The target is a polysaccharide biosynthesis protein from Chloroflexota.

Target sequence: MTEGKELRVLVILGEGGHTVEMIRLVDLLGPVYRYAYVVVKEESLSEQKIRIPGPIYRINRPQWKVEPRWKVALRYVRLTWQSMWILARARPQVILQSGPGLAVPLSLLGKLLGARVIYVENGARVRHPSLTGRIMYRFADLFFVQWPELQEHVFPNAIYAGMLHGGLGSSEKGDGA

Starting antibody Fv, numbered sequentially along each chain: VH: QVQLVQSGAEVKKPGASVKVSCKASGYNIMFAATHWVRQAPGQGLEWIGKIDPLLDDIHFNQKFEDRATLTVDRSTSTVYMELSSLRSEDTAVYYCAKYSGGGLDYWGQGTTVTVSS VL: DIQMTQSPSSLSASVGDRVTITCRTSGNVNGYLAWYQQKPGKAPKLLIYNANNLADAVPSRFSGSGSGTDYTLTISSLQPEDFATYYCQHYLGPRPTFGGGTKVEIK

Co-folded model of the target and the binder:
Amino acid sequence: MTEGKELRVLVILGEGGHTVEMIRLVDLLGPVYRYAYVVVKEESLSEQKIRIPGPIYRINRPQWKVEPRWKVALRYVRLTWQSMWILARARPQVILQSGPGLAVPLSLLGKLLGARVIYVENGARVRHPSLTGRIMYRFADLFFVQWPELQEHVFPNAIYAGMLHGGLGSSEKGDGA
Amino acid sequence: QVQLVQSGAEVKKPGASVKVSCKASGYNIMFAATHWVRQAPGQGLEWIGKIDPLLDDIHFNQKFEDRATLTVDRSTSTVYMELSSLRSEDTAVYYCAKYSGGGLDYWGQGTTVTVSS
Amino acid sequence: DIQMTQSPSSLSASVGDRVTITCRTSGNVNGYLAWYQQKPGKAPKLLIYNANNLADAVPSRFSGSGSGTDYTLTISSLQPEDFATYYCQHYLGPRPTFGGGTKVEIK
């Protein structure tokens, strides 16, 4: 392929609203970049919403249980290994994400390896930040909020960008039915 | 309600520079790439370059890489295109346009730049 | 860079005619192709995006088709307001390019 003129963009698809918002953002960016996607294992609906094709990497959702310390440590080793494997394969220059929390280790390791991290707080967060948002506010290279109240009261250095909307030609026309 | 308003016509001498502004309203310029396209008299459309502020990504047509500069001022919602070392063949109408994932859906009114000795 | 070859460069037609304009690309653009209409002294107007989707407020007599490297704009029944110059554009990758244009004139 050509000499890396296209940015390599890793898009972390969460579940539900995170996936919808991230797909909208990718659609708005257009087929300019080399996209790769991270999906949660056994979540098939997110993959079906992808319109601009790219490699898909899978990770396990962390599970919370009371466990012996050595099992917790092993789980973090696995999560770290999965994240490093994805980063080695995708070699992203940019990481786009809006959560969920499993995206934090991948983003932090990616930033350590030179990727720029762009975080968009979920549109459902009007007045109260997500836990992922609180963490990523400290580390993301660009941090966007969709509501001015979050910028005014919680994340003063965030960029207020308004609500994300779907791509071109989708159901914006409002049928009334 | 989306609107792109460009600065007025310019007359320049060869070797000078021109800076054309493109003020956006009705959308957040951080979420949409802005493209610059020119059209010489009687000629077709020629893509100059684009700026995608979300990814901090700027690309140019190879013809303009060493002479063109694109910047964005988020506080005024304005994109600037500067073209240096002007030649008579740079005489054209210069357009800014908004990219929205499926082509250039909104265009500015155009700015005529005339380069004459 | 992907080069765009648009044909014909001009055509003459009457009101009511079916008009077909083609655009060939030097490489596969995967349907990431738009069509624009431009009248003298005006900025271009988006007609078709993603090869076959009508832009907002574009009459249904306009349609787009094609895939890979061959794309077509069709005007099913030419109207007086459709006499203009038409351009194709691809936007796959970092450097979109325009076709040379097709001038549609009254016969």

Every structure and every effect on binding described here is a computer prediction, and none has been measured.

The first mutant combines heavy-chain S100Q with light-chain P94A and is predicted to be neutral. Heavy-chain S100, in CDR-H3, only grazes target L28 and L168, and the longer glutamine makes similarly faint contact with target D27 and L28. In CDR-L3, the proline rests against target E6, whereas alanine merely brushes target V32. Neither new side chain finds a firm partner, and giving up the proline contact has no evident cost. The starting design remains the parent, the best design so far, on which the next mutant is built.

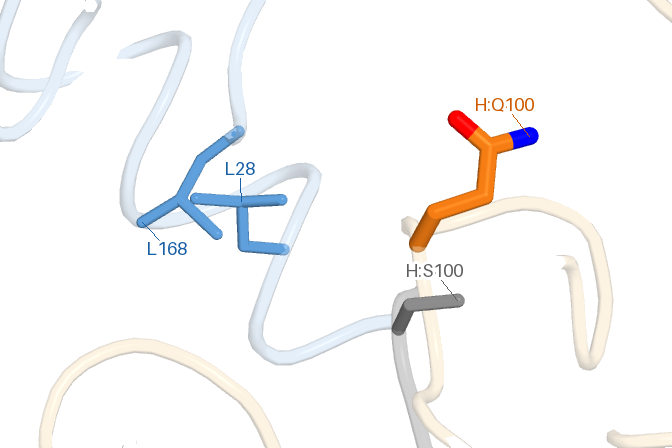
Heavy-chain S100Q near target L28 and L168, with the old side chain in gray, the new one in orange and target residues in blue. These views use one predicted model apiece and draw its polar contacts as dashes; the text goes by what most predictions agree on, which may be fewer bonds.

With heavy-chain F31W and light-chain P94S, the modelled interface improves. Heavy-chain F31, in CDR-H1, lies against target F144, A161 and L164. Tryptophan keeps these contacts, extends to target L25 and V120, and hydrogen bonds to the target backbone at A161 and G162. Its indole ring is larger than a phenyl ring and carries an NH donor, which suits a hydrophobic pocket edged by exposed backbone.

Light-chain S94 still sits against target E6 and adds a hydrogen bond to it through its own backbone. Nearby, heavy-chain L55 picks up contact with target I118. The tryptophan is the likelier source of the gain, although the two substitutions are not tested separately. Both are carried into the new parent.

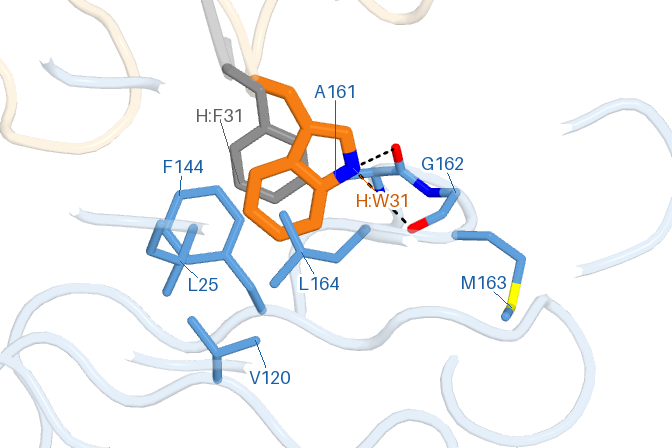
Heavy-chain F31W among target L25, V120, F144, A161, G162, M163 and L164.

Light-chain Y49Q and G93N together leave computed binding about where it was. Light-chain Y49, a framework residue, has only a fleeting contact with target G174, and glutamine has no steady partner. Light-chain G93, in CDR-L3, forms a backbone-to-backbone hydrogen bond with target P31, which asparagine exchanges for faint contact with target E6 and V32. As the antibody shifts, heavy-chain L55 moves from target I118 to L7, and light-chain S94 gains a hydrogen bond to target E6. These gains may offset the losses, and the parent is unchanged.

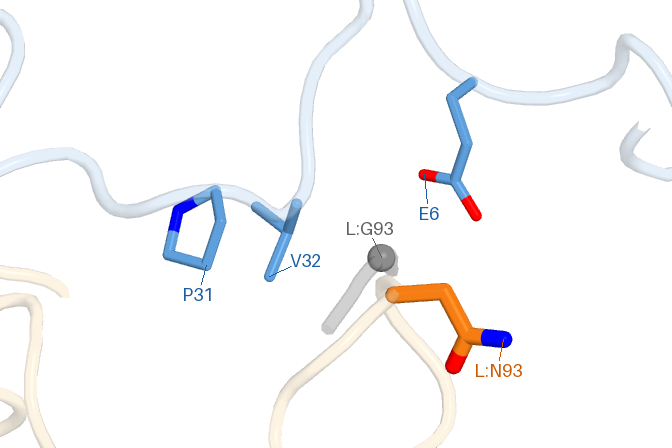
Light-chain G93N beside target E6, P31 and V32.

Pairing heavy-chain W31M with L54W is predicted to be strongly deleterious. In the parent, heavy-chain W31 fills its pocket while heavy-chain L54, in CDR-H2, lies against target L25, L29 and F144, so the two share a hydrophobic patch. The mutant has no reliable docked structure, and its new contacts cannot be read. Methionine lacks the broad ring and the hydrogen bond donor of tryptophan, and a tryptophan at position 54 may be too bulky for the space leucine occupies. Either could be responsible, and neither is kept.

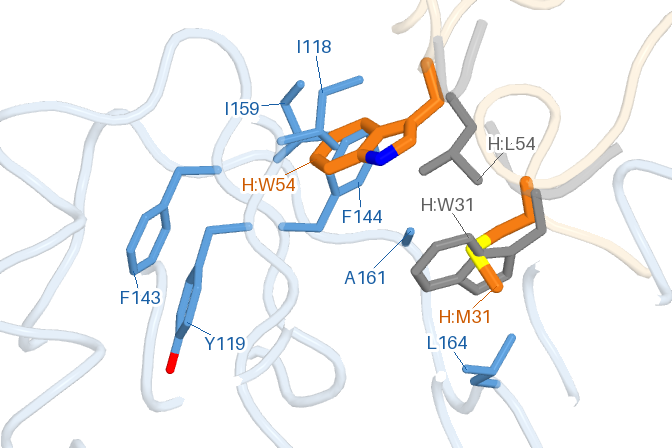
Heavy-chain W31M and L54W, laid onto the parent's pose, near target I118, F143, F144, I159, A161 and L164.

Computed binding goes up with heavy-chain G26N and D52T. Position 26, in CDR-H1, makes no steady target contact as either glycine or asparagine. At position 52, in CDR-H2, threonine hydrogen bonds to target Y33 just as aspartate does. The pose shifts, and heavy-chain K50 loses its hydrogen bond to target Y33 while heavy-chain L55 loses contact with target I118. The contacts therefore do not explain the gain. One possibility is that an uncharged threonine is easier to bury than aspartate beside this largely hydrophobic surface. This mutant becomes the parent.

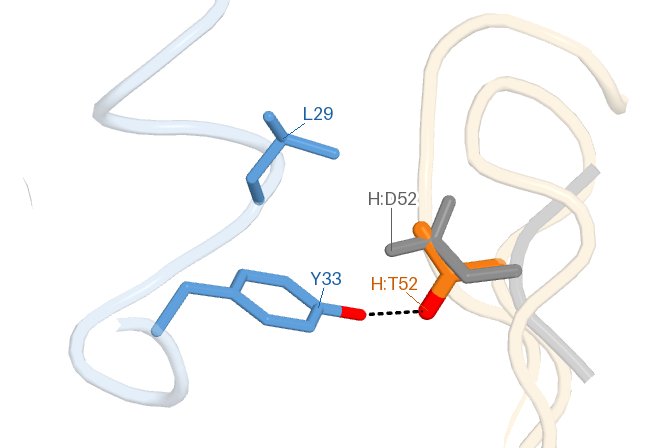
Heavy-chain D52T next to target L29 and Y33.

Heavy-chain D56V with light-chain D56S is predicted to make little difference. The heavy-chain aspartate, in CDR-H2, has no steady partner, and valine only skims target R116 and L142. The light-chain aspartate, in CDR-L2, is loosely near target S171 and K173, and serine loses even that. Both positions seem too peripheral for their charges to matter much here, and the parent stays.

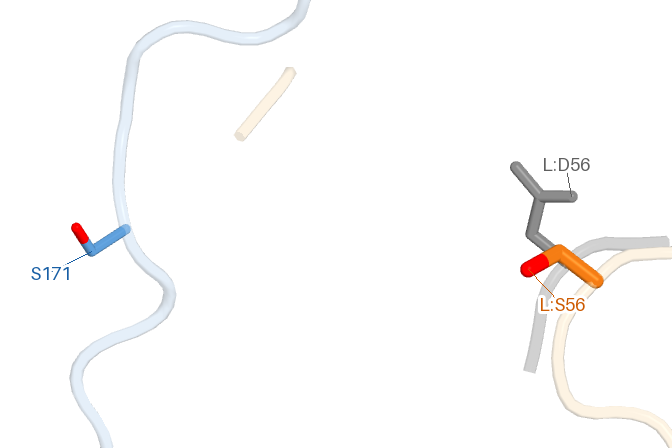
Light-chain D56S near target S171.

The modelled interface deteriorates sharply with heavy-chain Y99R and light-chain Y91F. Heavy-chain Y99, in CDR-H3, rests on target L28 and G30, where a helix ends. Arginine keeps the G30 contact and hydrogen bonds to the backbone of target L29, but no longer covers L28. In CDR-L3, light-chain Y91 lies against target P31, which phenylalanine hardly reaches even though it lacks only the hydroxyl. A new hydrogen bond apparently cannot make up for looser packing at both sites, and the pair is discarded.

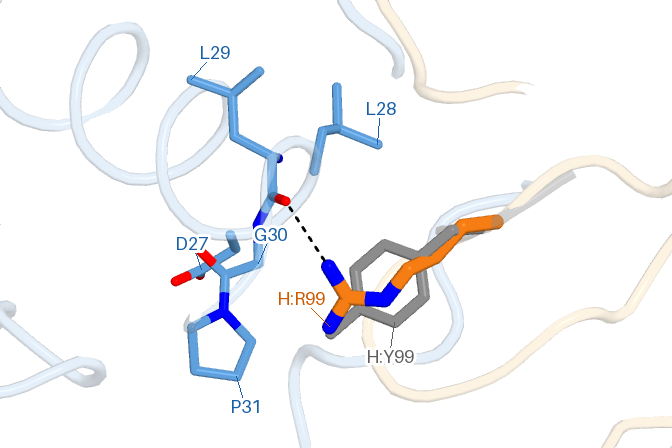
Heavy-chain Y99R beside target D27, L28, L29, G30 and P31.

Heavy-chain L54Y plus light-chain Y49R sends computed binding far down. Tyrosine at heavy-chain position 54 retains target F144 but loses L25 and L29. Although heavy-chain L55 regains target I118, it loses its backbone hydrogen bond to target R116, and heavy-chain N28 and M30 come away from target A161 and F144, respectively. This spreading disruption suggests that a long, rigid ring fits poorly where the branched leucine sits. Light-chain Y49, which in this parent lies against target K173, may also contribute, because arginine loses that contact and would bring like charges together. The parent is retained.

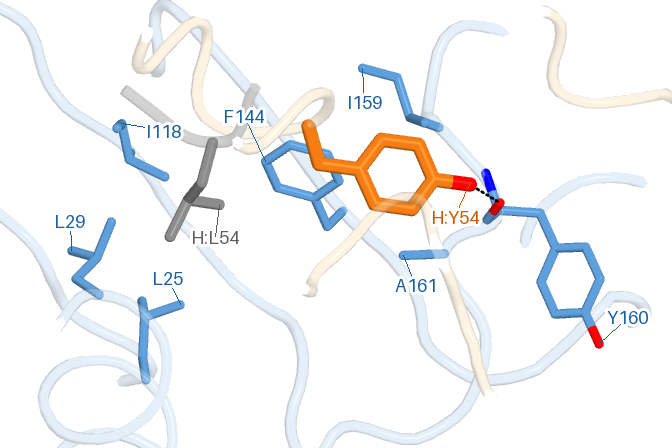
Heavy-chain L54Y with target L25, L29, I118, F144, I159, Y160 and A161.

Light-chain Y91R and S94N are predicted to be highly deleterious as a pair. Arginine only grazes target P31 and V32, replacing the close fit of tyrosine against the proline. Aromatic rings stack well on proline, and a flexible, charged side chain is probably a poor substitute. Asparagine settles against target E6, where serine in this parent only brushes target G4 and V32. The antibody also shifts and restores the hydrogen bond from heavy-chain K50 to target Y33. These gains do not rescue the mutant, which is set aside.

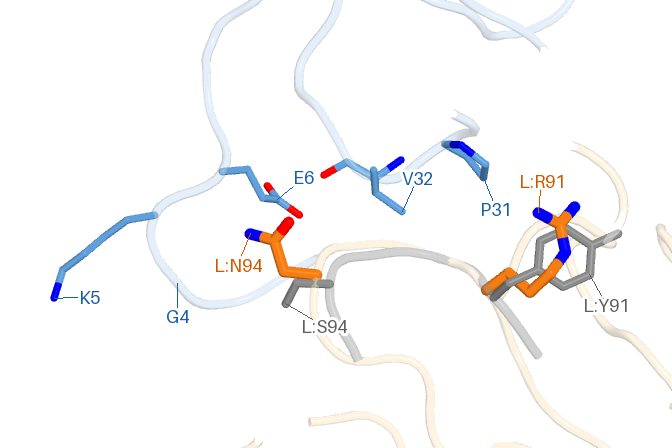
Light-chain Y91R and S94N near target G4, K5, E6, P31 and V32.

When heavy-chain S100R accompanies light-chain Y91N, the modelled interface deteriorates. Serine lightly touches target L28, and arginine does little more, approaching target D27 without forming a salt bridge. The small, polar asparagine keeps only a weak contact with target P31. The pose moves, and heavy-chain Y99 loses its hold on target L28. Weaker packing around this end of the target helix is again a plausible cause, and neither substitution is adopted.

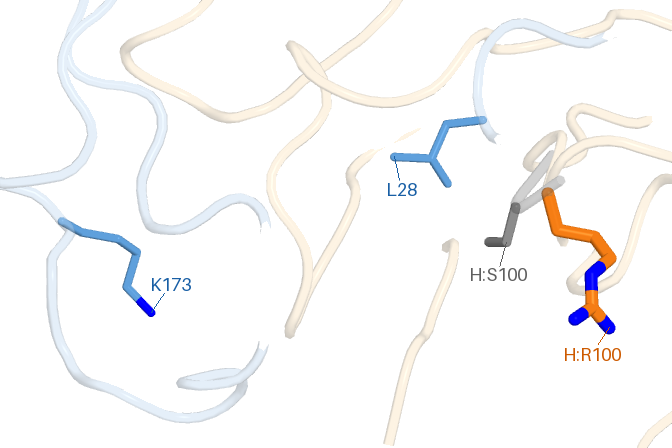
Heavy-chain S100R near target L28 and K173.

The combination of heavy-chain Y27T and light-chain Y32G lowers computed binding. Heavy-chain position 27, in CDR-H1, has no steady target contact before or after, though it could influence the shape of the loop. Light-chain Y32, in CDR-L1, is another ring against target P31, and glycine removes that contact entirely. In the shifted pose, light-chain G93 also loses its backbone hydrogen bond to P31, while heavy-chain W31 gains contact with target Q146. The loosened grip on the proline is the most direct explanation, and the parent stands.

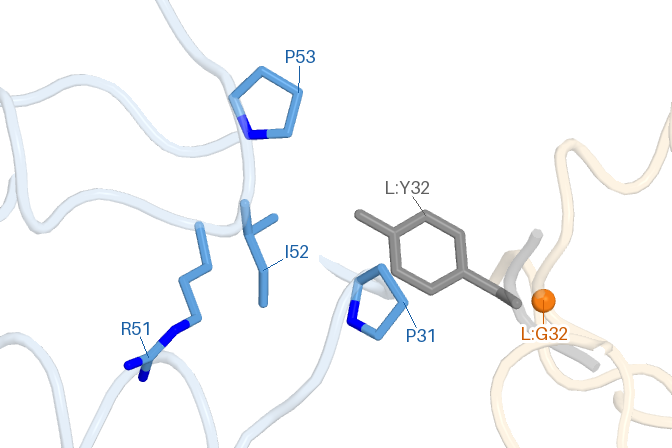
Light-chain Y32G with target P31, R51, I52 and P53.

Heavy-chain Y99Q with light-chain Y49R is predicted to be deleterious. Glutamine hydrogen bonds to the backbone of target L28 and L29, in place of the tyrosine's packing on L28 and G30. Arginine again loses the contact that light-chain Y49 makes with target K173. The antibody shifts, bringing heavy-chain L55 onto target I118 and heavy-chain D56 into a salt bridge with target R116. Added polar bonds need not pay off, since the groups involved must first give up water, and here they seem worth less than the lost ring contacts. The parent does not change.

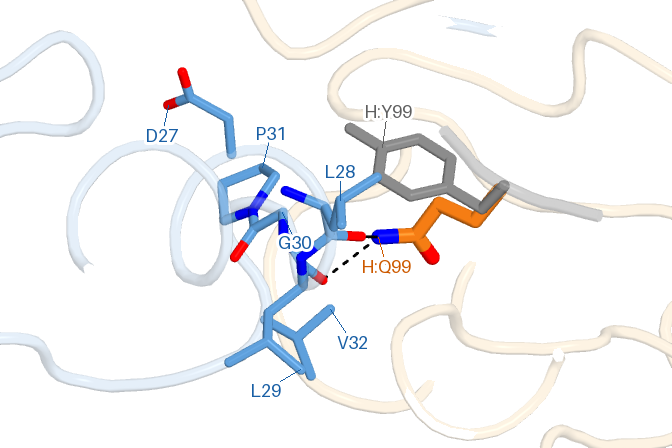
Heavy-chain Y99Q beside target D27, L28, L29, G30, P31 and V32.

Computed binding falls steeply with heavy-chain L54R and D105E. No dependable pose emerges, so the explanation rests on the parent's contacts. Heavy-chain D105, in CDR-H3, is only marginally in touch with target K173, and glutamate preserves its charge. Arginine at position 54, by contrast, would put a long, charged side chain among target L25, L29 and F144, which offer no countercharge. That makes L54R the likelier culprit, in keeping with the other mutants that replace this leucine with something larger. Both substitutions are dropped.

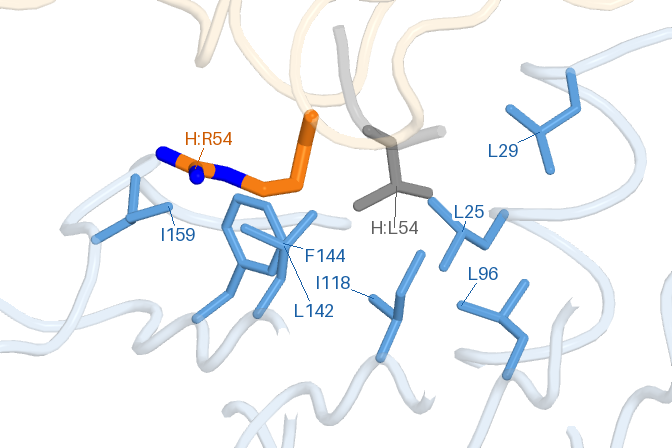
Heavy-chain L54R, laid onto the parent's pose, among target L25, L29, L96, I118, L142, F144 and I159.

Heavy-chain T34I and K98P are together predicted to be beneficial. Neither position makes steady contact with the target, before or after substitution. The differences appear elsewhere: heavy-chain L54 reaches target L96 and heavy-chain L55 recovers target I118, while heavy-chain M30 leaves target F144. The effect is presumably indirect. Isoleucine may support CDR-H1 from beneath, and proline may restrict the base of CDR-H3, letting the contacting residues sit better on the hydrophobic patch. Their contributions cannot be separated, and both pass into the new parent.

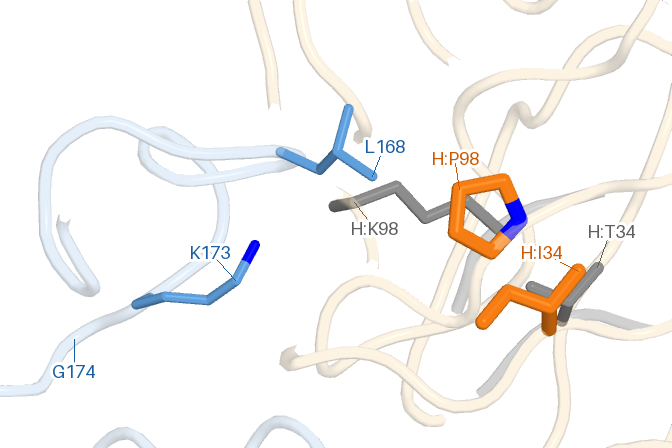
Heavy-chain K98P and T34I, shown with target L168, K173 and G174.

With heavy-chain Y99V and light-chain Y91S, the modelled interface deteriorates badly. Valine only brushes target D27 and L28, where tyrosine covers L28 and G30. Serine likewise trades close packing on target P31 for faint contact with P31 and V32. Both replacements look too short to span the gap to the target. Heavy-chain K50 and T52 gain hydrogen bonds to target Y33, but these do not compensate, and the parent is kept.

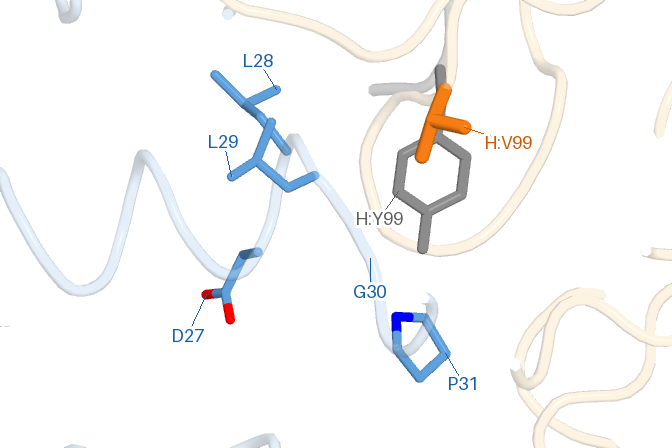
Heavy-chain Y99V near target D27, L28, L29, G30 and P31.

Heavy-chain Y99M combined with S100Y is predicted to be neutral. Methionine retains only a light touch on target L28. The new tyrosine at position 100, however, lies against target L28, L168 and G169 and hydrogen bonds through its backbone to target S171, whereas serine only skims R24, L28 and K173.

The pose shifts, so that heavy-chain Y27 meets target Y160 and A161 and heavy-chain N28 forms a backbone-to-backbone hydrogen bond with A161. In exchange, heavy-chain K50 loses target V32, heavy-chain L54 loses target L25, and light-chain Y91 loses target P31. An aromatic ring one position along may thus stand in for Y99, but with no net gain the parent remains.

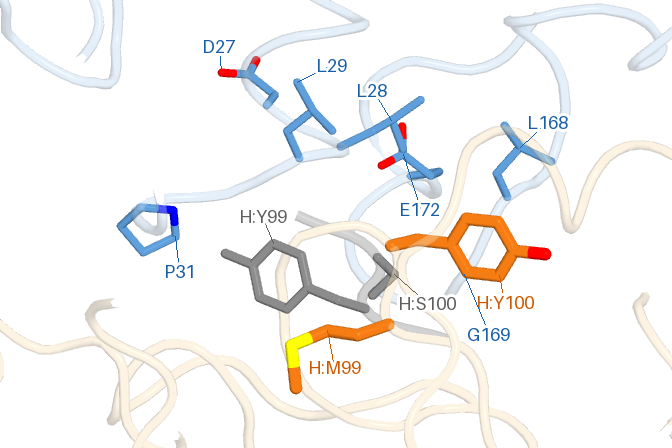
Heavy-chain Y99M and S100Y with target D27, L28, L29, P31, L168, G169 and E172.

The best design overall carries heavy-chain G26N, F31W, T34I, D52T and K98P, together with light-chain P94S. Its modelled interface is confidently placed and is predicted to be far better than that of the starting design.

Final sequence: VH: QVQLVQSGAEVKKPGASVKVSCKASNYNIMWAAIHWVRQAPGQGLEWIGKITPLLDDIHFNQKFEDRATLTVDRSTSTVYMELSSLRSEDTAVYYCAPYSGGGLDYWGQGTTVTVSS VL: DIQMTQSPSSLSASVGDRVTITCRTSGNVNGYLAWYQQKPGKAPKLLIYNANNLADAVPSRFSGSGSGTDYTLTISSLQPEDFATYYCQHYLGSRPTFGGGTKVEIK

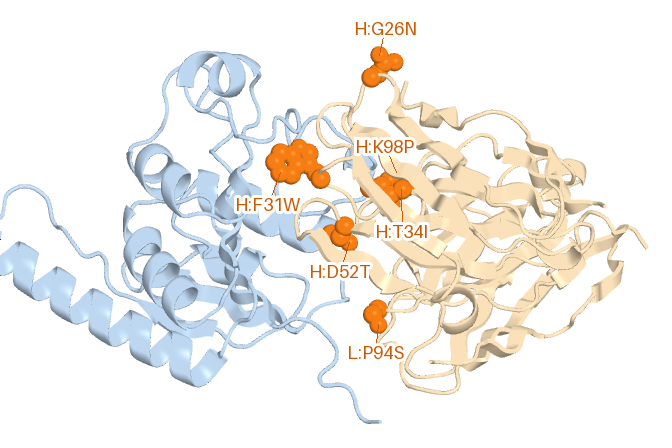
The final complex, with the target in pale blue, the antibody in pale orange and side chains that differ from the start as orange spheres.

The predictions favor a binder that fills the target's hydrophobic patch with side chains of well-matched size. Heavy-chain position 31 does best with tryptophan, which covers target L25, V120, F144, Q146, A161 and L164 and hydrogen bonds to the backbone of G162. Heavy-chain position 54 favors leucine against target L25, L29, L96 and F144. Beside it, heavy-chain L55 covers target L29, Y33 and I118 and bonds through its backbone to R116, while heavy-chain D57 hydrogen bonds to target Y33. These last two are never varied, so their importance is inferred from contacts alone.

Around target L28, G30 and P31, the predictions favor aromatic rings: tyrosine at heavy-chain position 99 and at light-chain positions 32 and 91. Substitutions away from the contact surface, such as the heavy-chain T34I and K98P pair, are also worth exploring. What the predictions disfavor, always on the evidence of paired substitutions, is a bulkier or charged residue at heavy-chain position 54, any tested replacement of light-chain Y91, removal of the light-chain Y32 ring, and loss of heavy-chain Y99 without another ring to cover target L28. On this surface, extra polar bonds are not expected to repay the loss of close packing.